Mutating a minibinder against the flagellar protein FliJ

The binder covers a long, mostly helical face of the bacterial flagellar protein FliJ. Methionine, leucine and tryptophan side chains offer nonpolar surface there, interspersed with arginines, glutamines and acidic residues. All structures and binding outcomes described here are computed, and none has been measured in a laboratory.

Target sequence: MRRFRFRLERVLRYRESREEAAYRALQDAVRQRLEHESAIEQVRAQMRALAEASLRPEEWVERERTLMALQTRLERLLDTLPLLQEQEAHAREVYLHLRREREALSRLRQRAYEQFQTELQRALQTEMDEVVALAYQRVVPENPSADTGNPDAH

Starting binder, 66 residues: MSSFLSLRDFNFRALVASVLRAIADDDDDDDDEDDDDRAERYQRAFNIALEVQFEYIDAVIDQIRR

A model of the two together, with the target as the first chain:
């Protein structure tokens, strides 16, 4: 039974699994950064809305208190953003490394499959040549020495 | 020279006070100043400081995104 078997199939499947996990980790890092940037924009929008409010003087202390709290929250968000950027860059580097490793094995598997296909075609051509030779023996007058002369049948 | 900006270095209340003093120095001293005049001057200082705060926040964000 002639079936294609790649000697490193288990290694390739392992690398595919690692690449896939690293891709999910990269997607999570990107999502975290984007959610964080959205939170920054929401705080900025809250500060602008508070600044545009028409307030009486007795309400100014509370407005200032709220603005200071929003600034403190914004400080924390802005401190965290570079850390999320670093996390994303690291996850991207890991993913790209694992993708390159998996691609190398995928190319090796493809070459092995092409060699298998070439060998299979040679075997089928040899069987066809033998069939033709046997059919030709039934039509051509008998010569026992000629029957031993078909090396391509093997 | 590095221009590292941190939002922690921006003191809103100090800026309001500074702008308020600058506005008061431009106005003539007037013993007849009432509560409406002081409130208007405070609102002007607050608005100026707030605009500077937004510009500073923009600069910090631009620094991070570079």

The binder meets this face with a loop and two helices. In the loop, L7 lies against target Q71, L74 and E75, R8 pairs with target D79, and the backbone of F10 hydrogen-bonds to target Q71. The first helix places F12 on target L67 and R13 beside target E64. The second helix runs along the site, from Y42 on target W60, through L50, F54 and I57 in the middle, to I64 on target L78, L81 and P82. Every mutation below is in the binder.

Trial 1. Y42V and V60D together make predicted binding much weaker than in the starting design. Binder Y42 originally rests on target W60 and hydrogen-bonds to target E64, while V60 only grazes target L78. The mutant cannot be placed reliably on FliJ. Either removing the tyrosine or putting a charge near a leucine could be responsible, and neither mutation is kept.

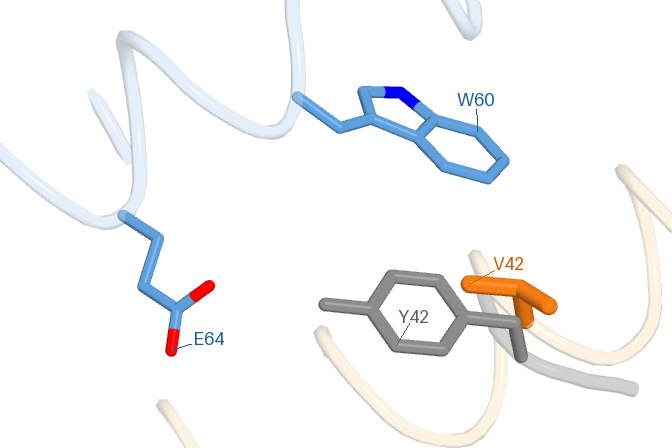
Y42V is shown with target W60 and E64, with the old side chain in gray, the new one in orange and the target residues in blue. Here and below, any dashes link polar atoms that lie close in one sampled model; the description keeps to bonds found in a majority of the models.

Trial 2. Q43R is predicted to be harmful. The binder's glutamine lies against target W60 and hydrogen-bonds to target R63, whereas the arginine finds no lasting partner. An amide can accept a hydrogen bond from R63, but another arginine side chain cannot and brings a like charge, which probably explains the loss. The starting design stays.

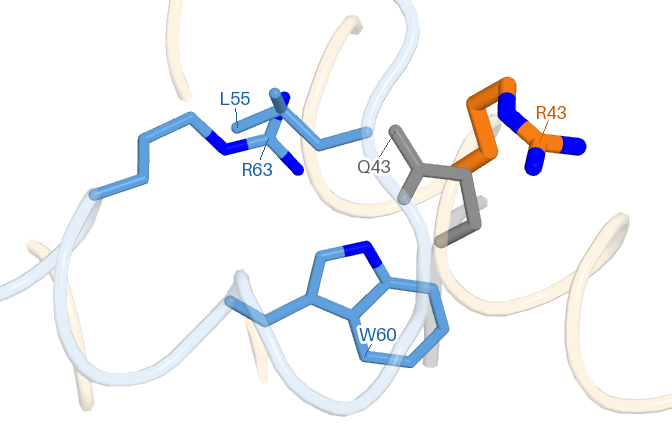
Q43R is shown with target L55, W60 and R63.

Trial 3. With F10T, computed binding goes down sharply. Binder F10 bonds to target Q71 through its backbone, and the mutant has no dependable bound arrangement. Threonine has the same backbone atoms, so that contact alone does not explain the result, though its branched side chain may favor a different loop shape. The mutation is dropped.

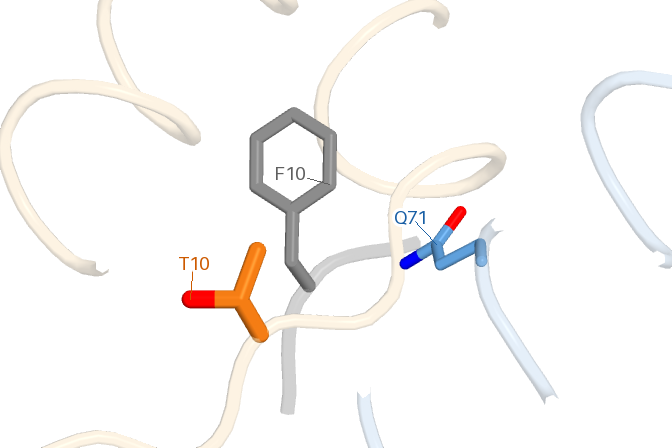
F10T is shown beside target Q71.

Trial 4. Combining F10L with Q53V leaves predicted binding weaker. Both original residues hydrogen-bond to target Q71, F10 from the loop and Q53 from the second helix, and the mutant's position on FliJ is uncertain. Valine has no amide to offer Q71, which is a plausible cause, but its effect cannot be separated from the loop change. The starting design remains the best design so far.

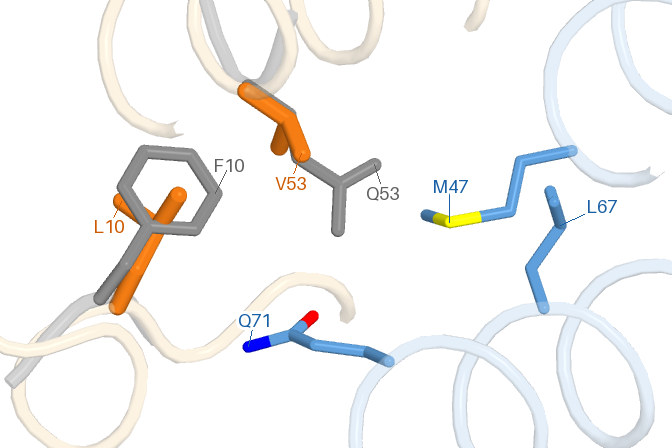
Q53V and F10L are shown with target M47, L67 and Q71.

Trial 5. V16L makes predicted binding stronger. This first-helix valine has no consistent contact with FliJ, and the longer leucine just reaches target E64. Elsewhere, binder Q53 settles against target M47, binder Q43 leaves target W60, and binder R13 approaches the like-charged target R65. The direct contact seems too light to explain the gain, so leucine may instead adjust how the helices sit. V16L is carried forward.

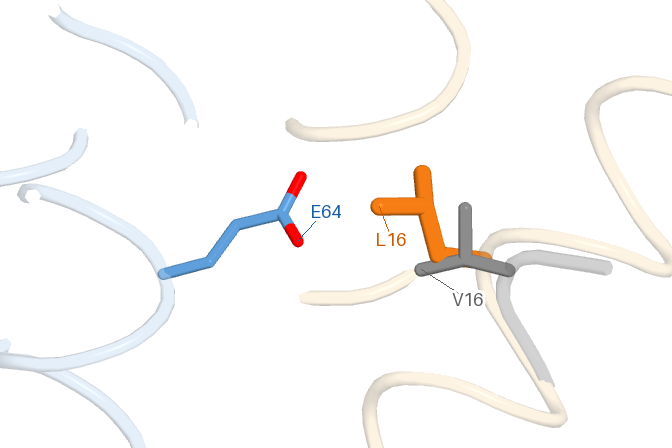
V16L is shown beside target E64.

Trial 6. With F54M added, computed binding goes up. In the middle of the second helix, phenylalanine contacts target M47 and R48, and methionine keeps these while also reaching target R44. A flexible, unbranched side chain may fit better along the hydrocarbon stems of the arginines than a rigid ring does. Binder R8 also gains a salt bridge to target E75. The best design so far now carries V16L and F54M.

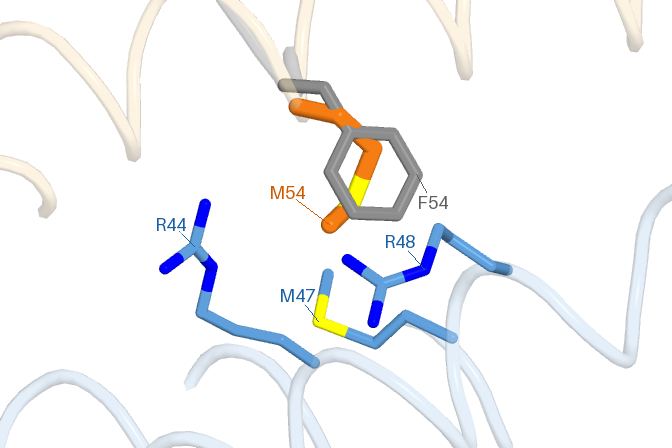
F54M is shown with target R44, M47 and R48.

Trial 7. A39Y leaves predicted binding about the same. The binder's alanine already touches target W60, and tyrosine extends the contact to target P57. There appears to be room for a large ring at this edge of the site, but little benefit from filling it. Alanine is retained.

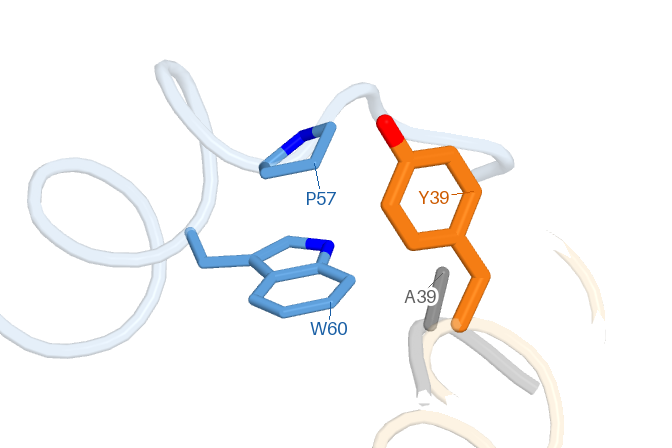
A39Y is shown with target P57 and W60.

Trial 8. Q43N is predicted to be harmless, though it brings no gain and is not adopted. Asparagine is a methylene shorter than glutamine and still hydrogen-bonds to target R63. Together with the arginine result, this suggests that binder position 43 benefits from a neutral hydrogen-bonding group, with some latitude in length.

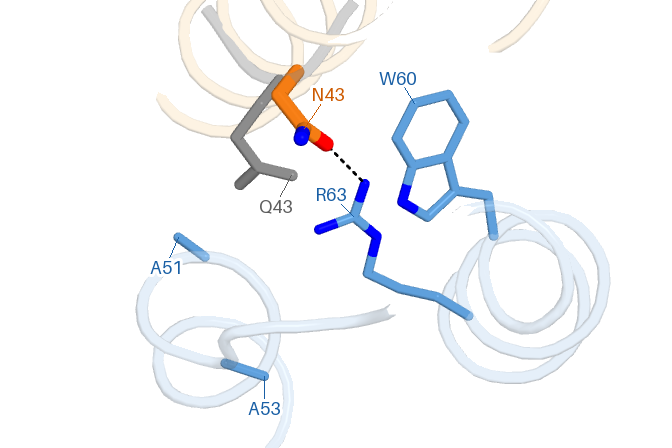
Q43N is shown with target A51, A53, W60 and R63.

Trial 9. When Y42F and L50A are made together, computed binding goes down steeply. Phenylalanine stays on target W60 but lacks the hydroxyl that bonds to target E64. Binder L50 spans target A51 and L67, whereas alanine only brushes A51. Contacts also disappear between binder F12 and target L67, and between binder I61 and target R44. The lost hydrogen bond, a gap in the central packing, or both could account for the drop. The pair is discarded.

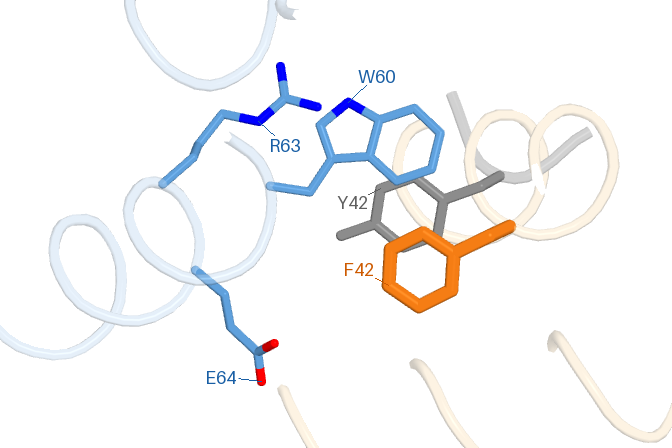
Y42F is shown with target W60, R63 and E64.

Trial 10. L7H is predicted to be very harmful. The binder's leucine nestles among target Q71, L74 and E75, with its backbone bonded to Q71. Histidine sits farther along, against target E75, L78 and D79, and hydrogen-bonds to D79 and the backbone of E75. Binder F10 also loses its bond to target Q71, and the second helix's packing around target M47 and L67 is rearranged. The new polar contacts seem to come at the cost of the loop's hold on Q71, and leucine stays.

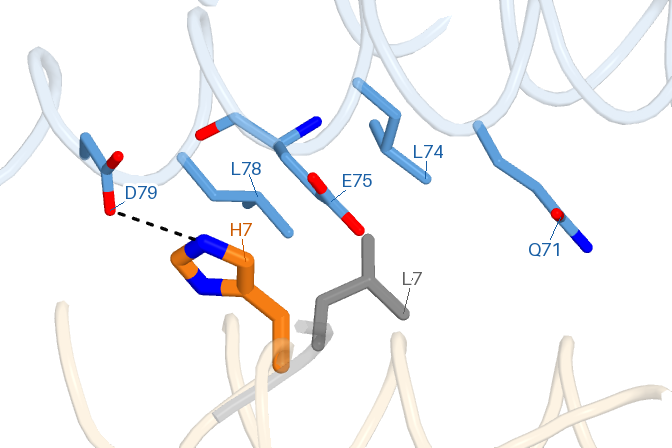
L7H is shown with target Q71, L74, E75, L78 and D79.

Trial 11. N47V and I61L together make predicted binding stronger. Binder position 47 only skims target A51 with either side chain. In the best design so far, I61 rests on target R44, and leucine reaches target L78 as well. Binder L7 also gains contact with target L78, and binder F46 with target A51. Better nonpolar packing around L78 is a reasonable explanation, although neither mutation is tested alone. Both are carried forward with V16L and F54M.

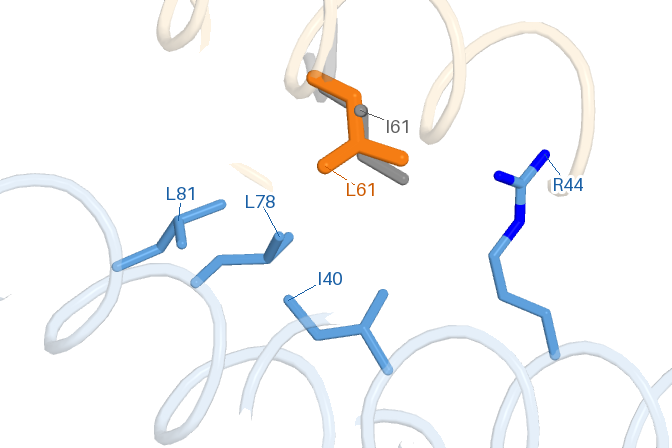
I61L is shown with target I40, R44, L78 and L81.

Trial 12. After D35E, computed binding is essentially unchanged. The binder's aspartate has no regular partner on FliJ, and the longer glutamate makes only a glancing approach to target P57. Extending the same charge at the margin of the interface apparently adds little, and the mutation is left out.

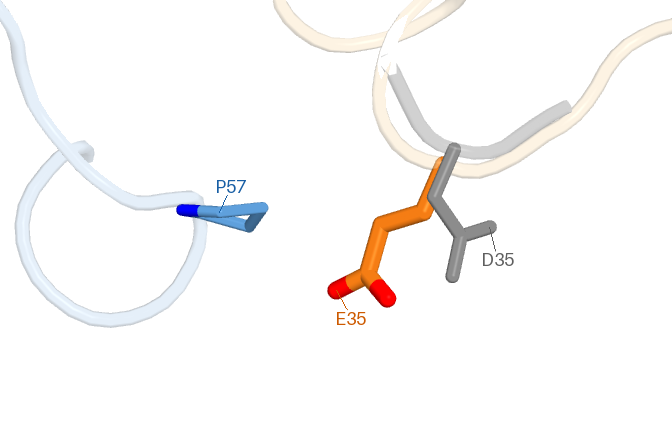
D35E is shown beside target P57.

Trial 13. R65N is predicted to be neutral. Binder R65, which pairs with target E41 in the starting design, by now has only faint contact with target E37 and Q85. Asparagine forms a hydrogen bond to Q85, while binder L61 loses contact with target R44. These changes may offset each other, or this end of the helix may contribute little. Arginine is kept.

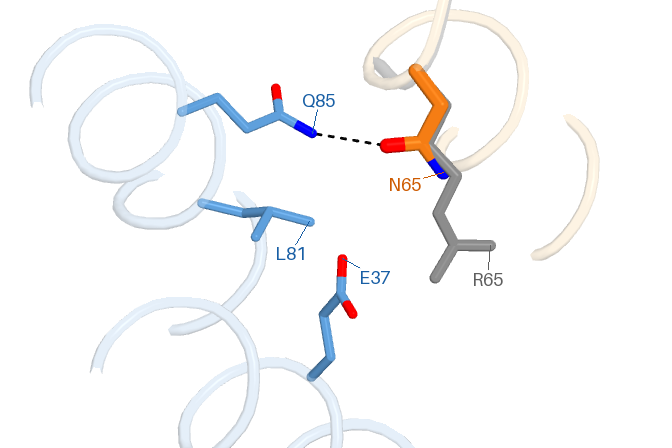
Binder mutation R65N is shown with target E37, L81 and Q85.

Trial 14. With N11D, predicted binding holds steady. Neither asparagine nor aspartate engages FliJ consistently from this position in the binder's loop, which probably explains why the added negative charge is tolerated. The best design so far is unchanged.

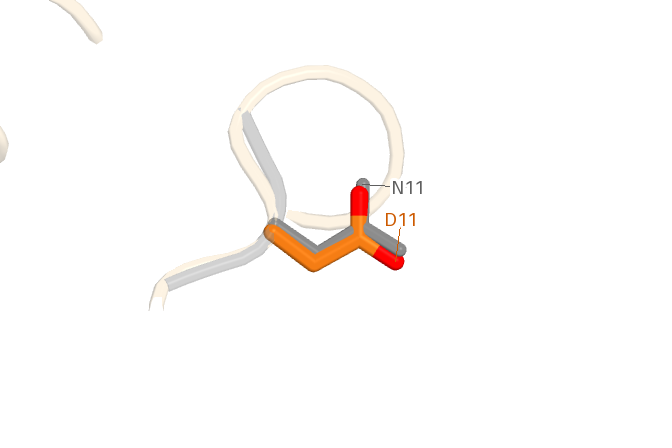
N11D is shown with no target residue near enough to be drawn.

Trial 15. R13L leaves computed binding about where it is. The binder's arginine forms a salt bridge with target E64, and leucine instead lies against target E64 and M68. Nonpolar contact may compensate for the lost charge pair, so this salt bridge looks replaceable. The mutation is not taken forward.

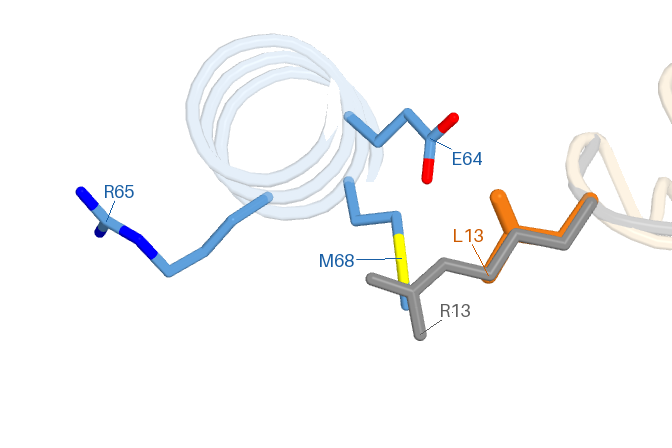
R13L is shown with target E64, R65 and M68.

Trial 16. F46L is predicted to be harmless, without being helpful. The binder's ring contacts target A51, R63 and L67, and leucine keeps A51 and R63. Binder F12 and L50 also come away from target L67, and binder Q53 from target M47. In exchange, binder L50 meets target R48 and the backbone of M54 bonds to target R44. The helix may be settling into a comparably good fit. Phenylalanine is retained.

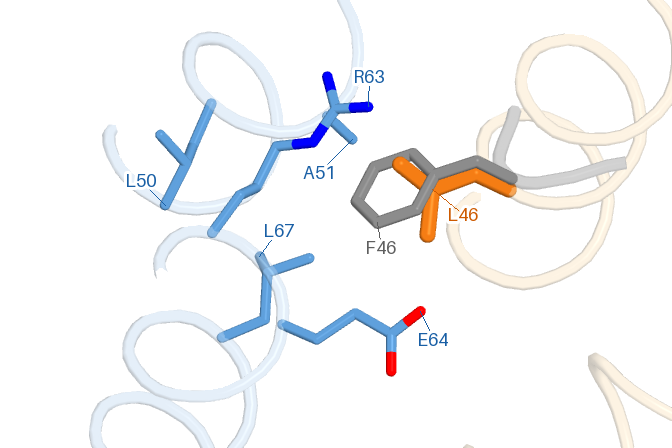
F46L is shown with target L50, A51, R63, E64 and L67.

The best design overall comes from trial 11 and carries V16L, N47V, F54M and I61L. Its predicted binding is much stronger than that of the starting design, and its interface is modelled with confidence.

Final binder: MSSFLSLRDFNFRALLASVLRAIADDDDDDDDEDDDDRAERYQRAFVIALEVQMEYIDAVLDQIRR

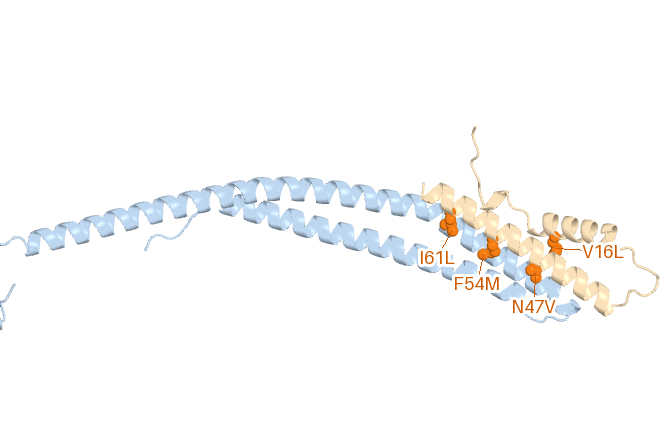
The whole final complex is shown with the target in pale blue, the binder in pale orange and the side chains that differ from the start as orange spheres.

The predictions favor a binder that lays a nonpolar stripe along FliJ. In the final model, binder F46, L50, M54, I57, L61 and I64 cover the surface from target A51 and L67, past M47 and R44, to L78 and L81. Methionine is preferred to phenylalanine at binder position 54, and leucine to valine at 16. Valine at 47 and leucine at 61 are favored as a pair, while 46 accepts either phenylalanine or leucine.

Around that stripe, the favored designs keep L7 and F10 in the loop, with their backbones and binder Q53 all bonded to target Q71. They also keep a tyrosine at 42 for target W60 and E64, and a neutral amide at 43 for target R63. Salt bridges from binder R8 to target E75 and D79, and from binder D58 to target R44, are present but untested. Binder positions 11, 13, 35, 39 and 65 tolerate the substitutions tried.

The clearest things to avoid, according to the predictions, are histidine at binder position 7, threonine at 10 and arginine at 43. Replacing binder Y42, shrinking L50, removing the amide of Q53 or putting an acid at 60 also looks risky, although each is seen only alongside another mutation.